# Side-chain swaps in a minibinder against ribosomal protein bS6

The target is small ribosomal subunit protein bS6 from Campylobacterales.

Target sequence: MRHYEQIFVLKPTLSQEEIENRVEQIRSNIANNGGNVLAYQEMGFRKLAYKVQNHKRGYYGVFYFTIEPSAIFELERLLRISEDVIKFLTVKYITKKDIKSFQNMVNKANGKEVSDEHKEVSVSTDTAEETVSQHENSENQ

Starting binder sequence: GREELERLIERARRYVPAEDVRAIRRGAYAVLRGEMSVKTLGFMVAQETKLPPAELDELIRLLRRLRREQDQ

All structures and binding effects described here come from computation, and none has been measured.

## Threonine 49 to glutamine

Problem: Does swapping the binder's threonine 49 to glutamine weaken its interaction with the target?

Solution: Yes, the predicted interaction weakens, so the starting design remains the reference, the best design so far. Thr49 sits in a loop and only grazes target Ala49. Glutamine also brushes target Tyr50, but the binder shifts and its Glu48 loses a hydrogen bond to target Tyr60, which may account for the cost.

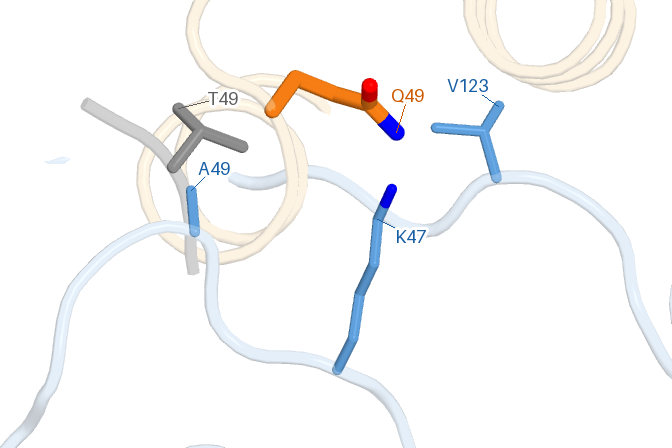
Threonine 49 to glutamine, with the old side chain in gray, the new one in orange, and target Lys47, Ala49 and Val123 in blue. Throughout, dashed lines are the polar contacts of just the one model drawn; only those that persist from model to model count as bonds in the text.

## Glutamine 47 to leucine

Problem: I only have budget for variants that improve binding. Does glutamine 47 to leucine qualify?

Solution: It qualifies; predicted binding rises sharply, and this variant becomes the reference. Both residues, in helix 3, make a backbone-to-backbone hydrogen bond with target Ala49 and rest against target Lys87. The pose moves, but the unchanged contacts do not explain the gain. A nonpolar side chain may better suit the hydrocarbon stretch of that lysine.

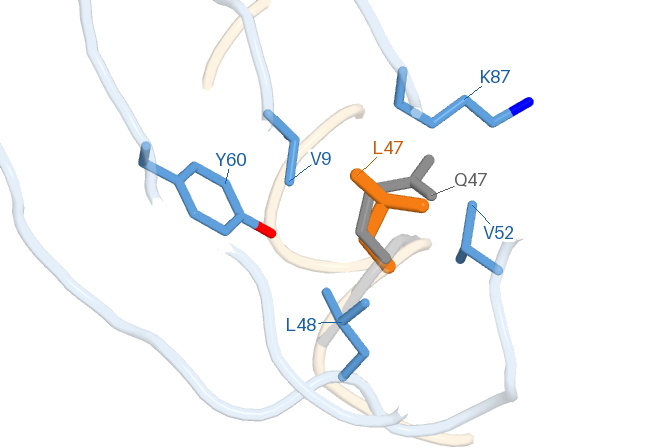
Glutamine 47 to leucine, with target Val9, Leu48, Val52, Tyr60 and Lys87.

## Phenylalanine 43 to valine

Problem: If the binder carried phenylalanine 43 to valine, would its binding get stronger?

Solution: No, it is predicted to weaken greatly instead. From helix 3, Phe43 lies against target Ile7, Val9, Lys87, Phe88 and Leu89. Valine reaches only Ile7 and Leu89 of these, and binder Met44 loses target Ile7. New contacts from binder Ser37 and Thr40 apparently cannot replace the ring's coverage of this largely hydrophobic patch.

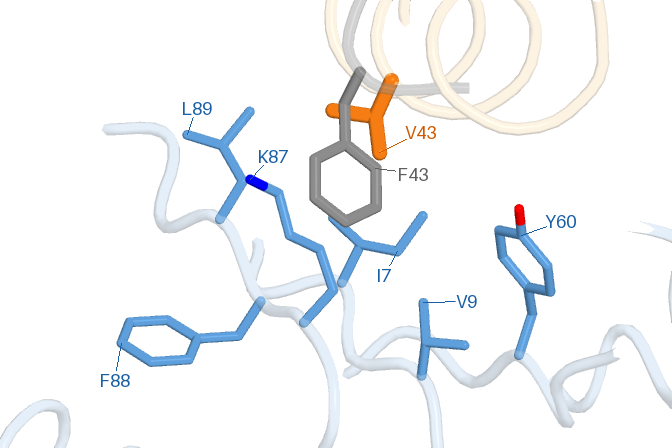
Phenylalanine 43 to valine, with target Ile7, Val9, Lys87, Phe88 and Leu89.

## Threonine 40 to arginine

Problem: Verdict on threonine 40 to arginine?

Solution: Beneficial in the prediction, so Arg40 joins Leu47 in the reference. Thr40, in helix 3, hydrogen-bonds to target Glu5. Arginine forms a salt bridge with that glutamate, lies along target Ile7 and Val62, and hydrogen-bonds to target Tyr64. Its long stem and charged tip seem well matched to this mix of nonpolar and acidic surface.

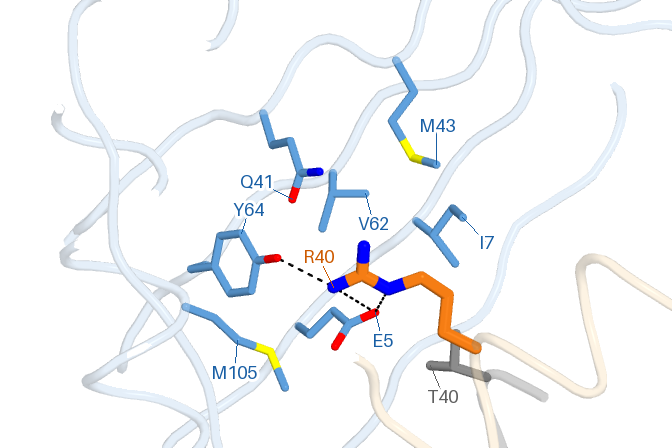
Threonine 40 to arginine, with target Glu5, Ile7, Val62 and Tyr64.

## Aspartate 71 to glutamine

Problem: Does aspartate 71 to glutamine weaken the interaction?

Solution: No, the modelled interaction is essentially unaffected, and the reference stands. Asp71, in helix 4, forms a salt bridge with target Lys97. Glutamine gives up the charge pairing but still touches that lysine and reaches target Asn137. Binder Arg67 loses both a backbone hydrogen bond and a like-charge encounter with the same lysine, so gains and losses may cancel.

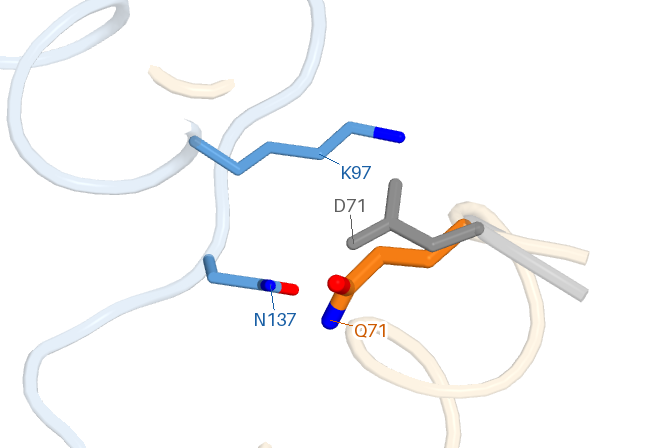
Aspartate 71 to glutamine, with target Lys97 and Asn137.

## Phenylalanine 43 to tyrosine

Problem: Does phenylalanine 43 to tyrosine earn a place in a budget reserved for better binders?

Solution: It doesn't; computed binding falls steeply. Tyrosine gains a hydrogen bond to the backbone of target Phe88 but loses target Val9 and Lys87, while binder Arg40 slips off target Val62. Accommodating the hydroxyl probably pulls the ring out of its snug position.

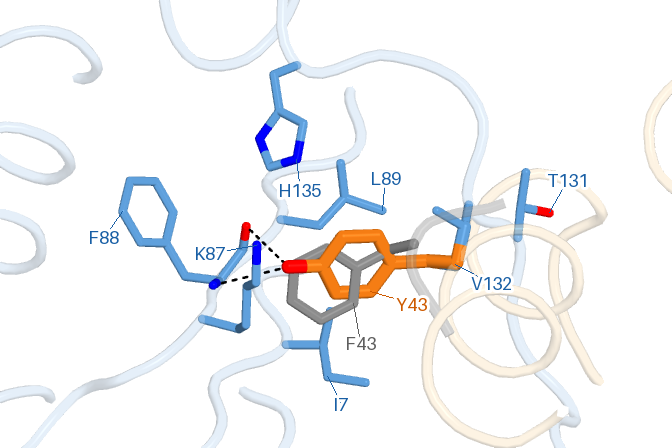
Phenylalanine 43 to tyrosine, with target Ile7, Lys87, Phe88 and Leu89.

## Aspartate 71 to alanine

Problem: Would the binder hold the target more strongly with aspartate 71 to alanine?

Solution: No, binding is expected to stay about the same, and the swap is not kept. Alanine loses the salt bridge to target Lys97 and makes no lasting contact of its own. That bridge therefore seems to contribute little, as is common for charge pairs exposed to water.

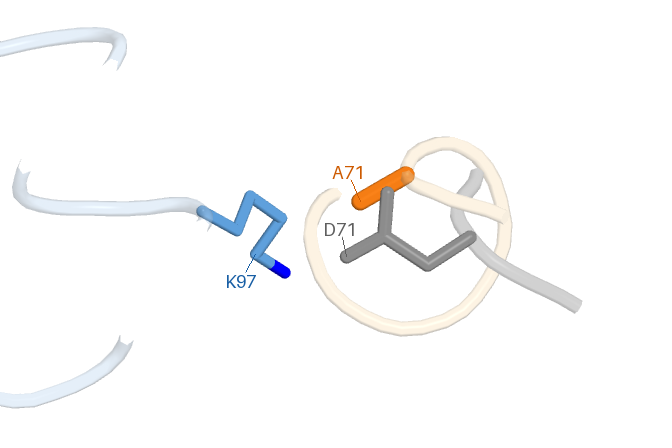
Aspartate 71 to alanine, with target Lys97.

## Glutamate 48 to tryptophan

Problem: What is the verdict on glutamate 48 to tryptophan?

Solution: Strongly detrimental, as modelled. Glu48, in helix 3, forms a salt bridge with target Arg46 and a hydrogen bond with target Tyr60. Tryptophan keeps a bond to that tyrosine and adds contact with target Met43, but the bridge goes, and binder Met44 parts from the arginine too. Extra packing seems a poor substitute for the negative charge.

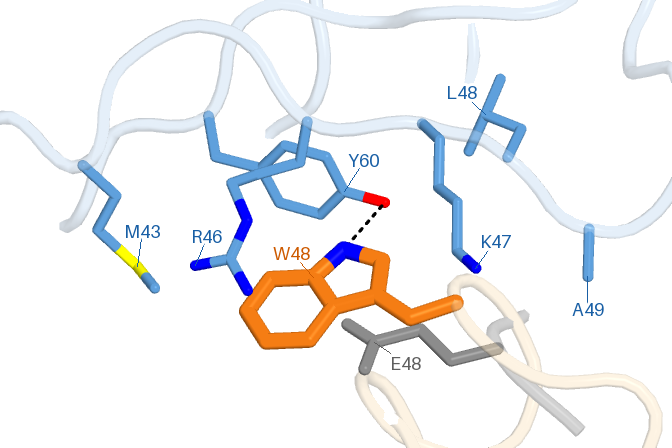
Glutamate 48 to tryptophan, with target Met43, Arg46 and Tyr60.

## Lysine 39 to tryptophan, leucine 47 to methionine, glutamate 48 to tyrosine

Problem: Do lysine 39 to tryptophan, leucine 47 to methionine and glutamate 48 to tyrosine together weaken the interaction?

Solution: Yes, the predicted interaction is much weaker. In helix 3, Trp39 meets target Val91 just as lysine does, and Met47 adds contacts with target Leu48, Val52 and Tyr60. Binder Tyr48 replaces the salt bridge to target Arg46 with a hydrogen bond. The lost charge is a plausible cause, though this variant cannot separate the swaps.

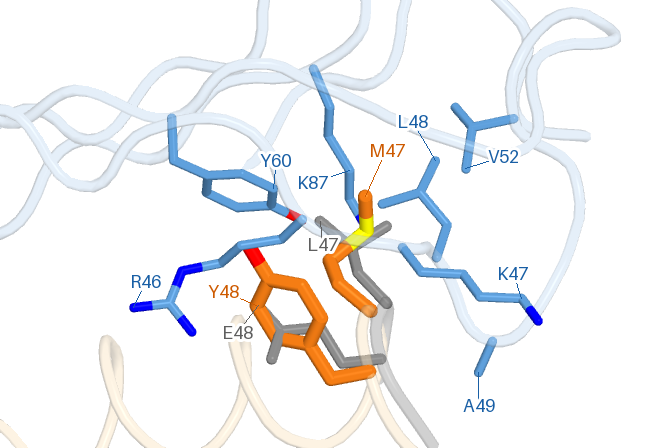
Leucine 47 to methionine and glutamate 48 to tyrosine, with target Arg46, Leu48, Val52 and Tyr60.

## Glutamate 48 to threonine

Problem: I can only pay for improved binding. Does glutamate 48 to threonine qualify?

Solution: It doesn't; predicted binding goes down. Threonine touches target Lys47 and makes a backbone hydrogen bond with it, but gives up glutamate's links to target Arg46 and Tyr60. With a small neutral residue faring poorly as well as a bulky one, this position appears to need glutamate's charge and reach.

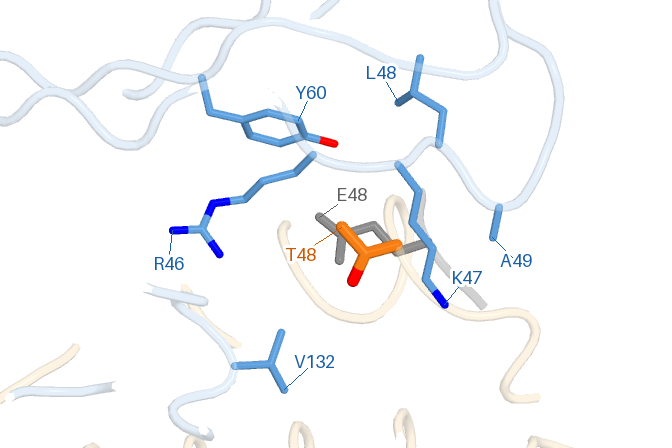
Glutamate 48 to threonine, with target Arg46, Lys47 and Tyr60.

## Threonine 49 to tryptophan

Problem: If the binder carried threonine 49 to tryptophan, would binding strengthen?

Solution: No, it is computed to weaken instead. In the current reference, Thr49 skims target Ala49 and Tyr50. Tryptophan adds only a glancing touch on target Arg46, and the binder shifts. These contacts offer no clear reason for the decline, though the loop may accommodate a large side chain poorly.

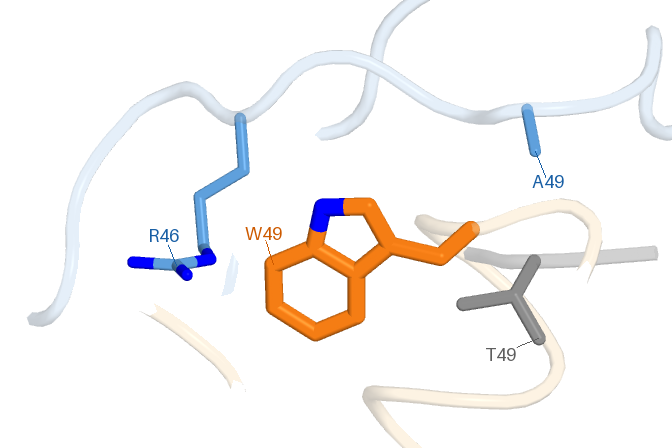
Threonine 49 to tryptophan, with target Arg46 and Ala49.

## Aspartate 71 to arginine

Problem: Verdict on aspartate 71 to arginine?

Solution: Neutral in the prediction, so Asp71 stays. Arginine still rests against target Lys97 but cannot form a salt bridge with it. That even a charge reversal is tolerated suggests that this end of helix 4 carries little of the interface.

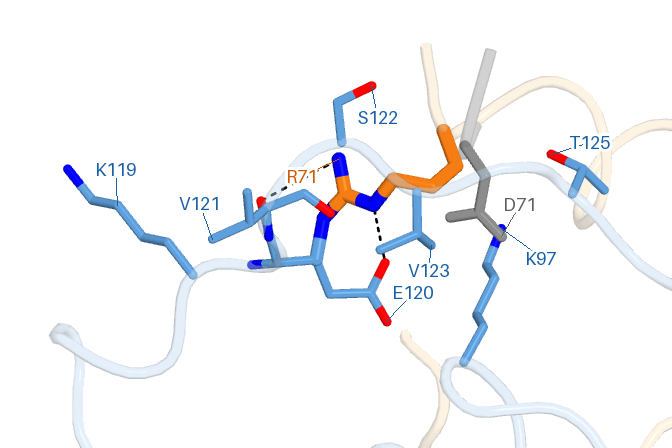
Aspartate 71 to arginine, with the old binder laid onto the new pose and target Lys97, Lys119, Glu120 and Val121 drawn.

## Arginine 40 to tyrosine, arginine 64 to methionine, arginine 67 to glutamine

Problem: Is the interaction weakened by combining arginine 40 to tyrosine, arginine 64 to methionine and arginine 67 to glutamine?

Solution: Yes, the modelled interaction weakens greatly. Tyr40 keeps target Ile7 but loses target Glu5, Val62 and Tyr64. In helix 4, Gln67 drops arginine's hydrogen bonds to target Lys97 and Ser101, while position 64 has no stable contact either way. The earlier gain from Arg40 makes its removal a likely contributor, but the other swaps may share the blame.

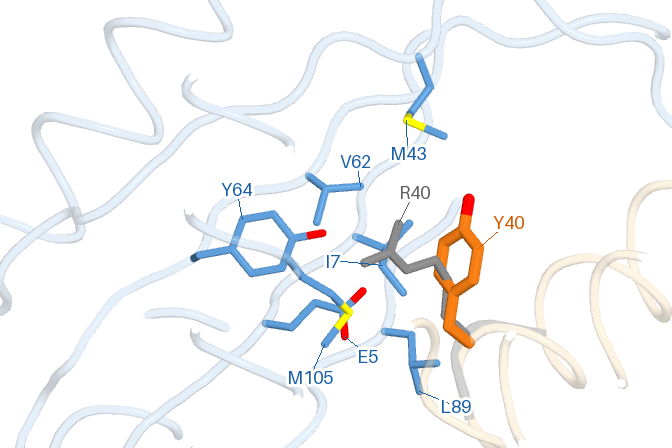
Arginine 40 to tyrosine, with target Glu5, Ile7, Val62 and Tyr64.

## Valine 38 to threonine

Problem: With a budget for improvements only, does valine 38 to threonine make the cut?

Solution: It doesn't; predicted binding is flat. Although position 38 belongs to helix 3, neither residue holds a consistent contact with the target. Threonine is shaped much like valine, so the swap probably disturbs little.

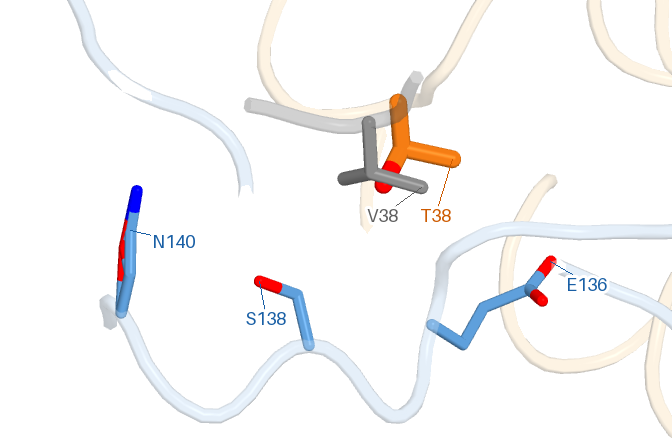
Valine 38 to threonine, with target Glu136, Ser138 and Asn140.

## Threonine 49 to valine

Problem: Would threonine 49 to valine make binding stronger?

Solution: No, computed binding stays about the same, and Thr49 is retained. Valine brushes target Ala49 and Tyr50 as threonine does, and the pose holds. Set beside glutamine and tryptophan, this suggests that a compact, branched shape matters more here than the hydroxyl.

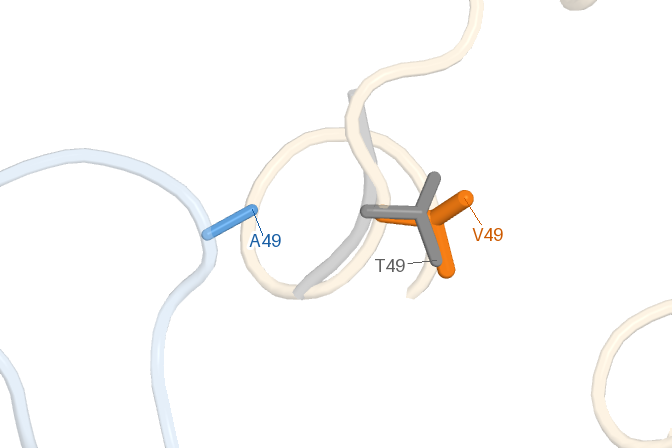
Threonine 49 to valine, with target Ala49.

## Lysine 39 to tryptophan, phenylalanine 43 to methionine, leucine 47 to tryptophan

Problem: Verdict on lysine 39 to tryptophan, phenylalanine 43 to methionine and leucine 47 to tryptophan together?

Solution: Highly detrimental to predicted binding. Trp39 keeps the contact with target Val91, but Met43 retains only target Leu89 from phenylalanine's patch. Binder Trp47 spreads over that patch and target Tyr60. A ring supplied from the next helical turn apparently cannot stand in for Phe43, although no single swap can be held responsible.

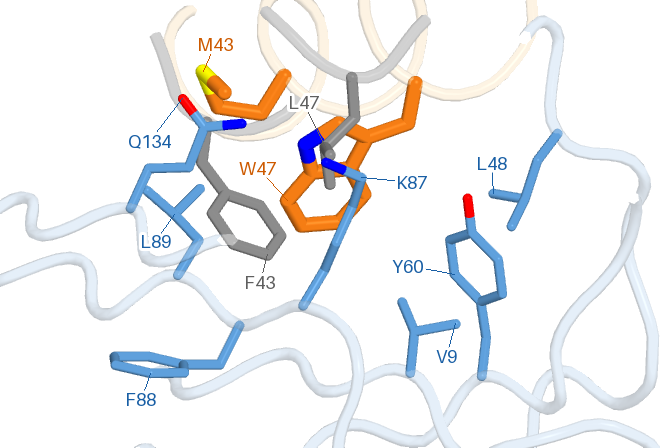
Leucine 47 to tryptophan and phenylalanine 43 to methionine, with target Val9, Tyr60, Lys87, Phe88 and Leu89.

## Glutamate 35 to histidine, serine 37 to alanine, lysine 39 to glutamate

Problem: Do glutamate 35 to histidine, serine 37 to alanine and lysine 39 to glutamate together weaken the interaction?

Solution: No, the predicted interaction tightens, and all three enter the reference. In the loop before helix 3, His35 trades a salt bridge with target Lys108 for a hydrogen bond and packing with target Asp116. Ala37 settles against target Tyr93, which serine only grazes, and Glu39 keeps the contact with target Val91. A better-seated loop may be the reason, but the credit belongs to the set.

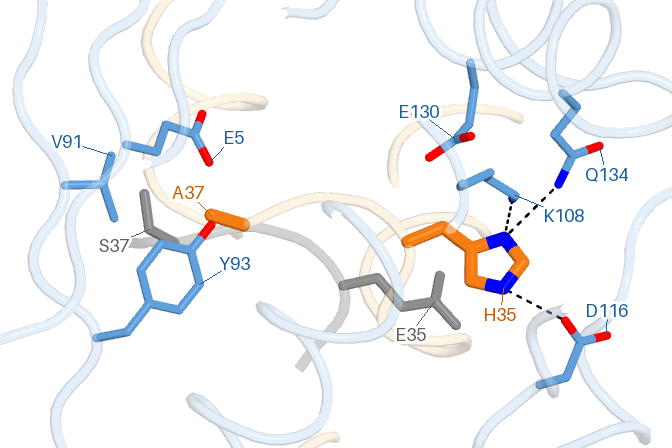
Glutamate 35 to histidine and serine 37 to alanine, with target Tyr93, Lys108 and Asp116.

## Tyrosine 29 to leucine

Problem: My budget covers only gains in binding. Does tyrosine 29 to leucine qualify?

Solution: It doesn't; modelled binding is level, and the reference stands. Tyr29, in helix 2, leans on target Val121 and Val123, whereas leucine finds no steady partner. Those contacts appear dispensable.

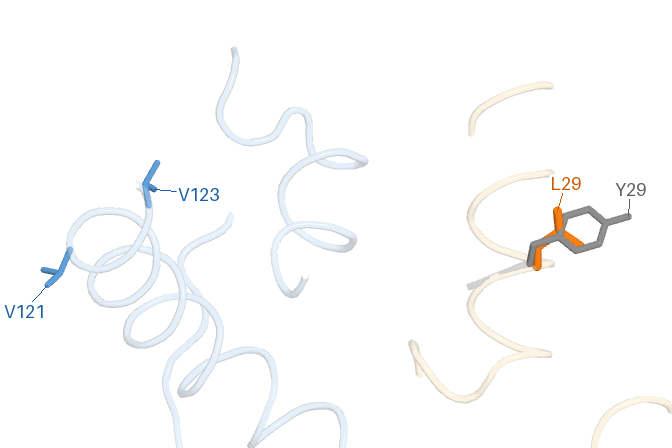
Tyrosine 29 to leucine, with target Val121 and Val123.

## Leucine 47 to lysine

Problem: If the binder carried leucine 47 to lysine, would it bind more strongly?

Solution: No, binding is predicted to weaken instead. Lysine keeps the backbone hydrogen bond with target Ala49 and the contact with target Lys87, but may fit poorly beside that like charge. As the pose shifts, binder His35 loses its hydrogen bond to target Asp116, and binder Met44 and Lys50 leave target Tyr60 and Tyr50, respectively.

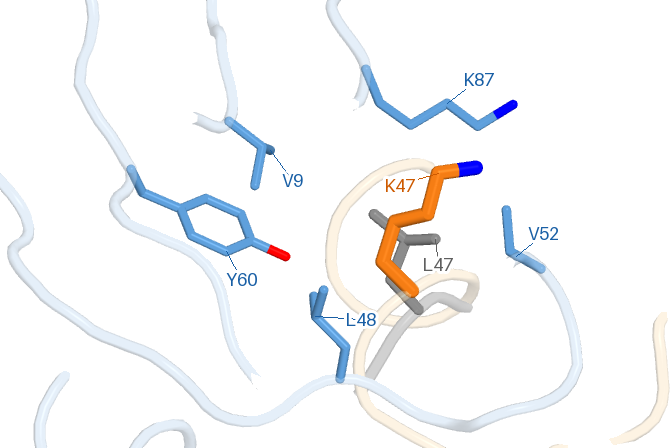
Leucine 47 to lysine, with target Val9, Leu48, Val52, Tyr60 and Lys87.

## What this target wants from a binder

The best design overall carries glutamine 47 to leucine, threonine 40 to arginine, glutamate 35 to histidine, serine 37 to alanine and lysine 39 to glutamate. It is predicted to bind far better than the starting design, and its interface is modelled with confidence.

Final binder sequence: GREELERLIERARRYVPAEDVRAIRRGAYAVLRGHMAVERLGFMVALETKLPPAELDELIRLLRRLRREQDQ

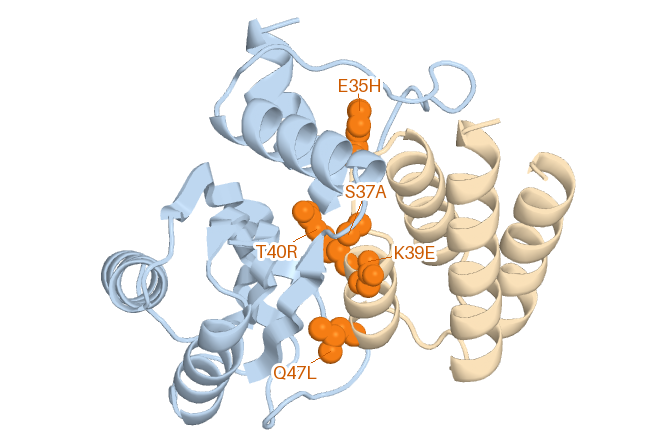
The whole final complex, with the target in pale blue, the binder in pale orange, and side chains that differ from the start as orange spheres.

The predictions favor an interface carried by the binder's helix 3. They prefer phenylalanine at 43, on the target patch formed by Ile7, Val9, Lys87, Phe88 and Leu89, and nonpolar leucine at 47, beside target Lys87. Around these they favor complementary charges, with Arg40 facing target Glu5 and Glu48 facing target Arg46. Binder His35, Ala37 and Glu39 are favored as a group, and position 49 does best with a small, branched residue.

The predictions argue against shrinking the binder's Phe43 or giving it a hydroxyl, removing the charge at 48, placing glutamine or lysine at 47, and enlarging residue 49. They are indifferent to the swaps tried at binder positions 29, 38 and 71. Throughout, they appear to reward well-matched chemistry at the core positions more than added bulk or extra contacts.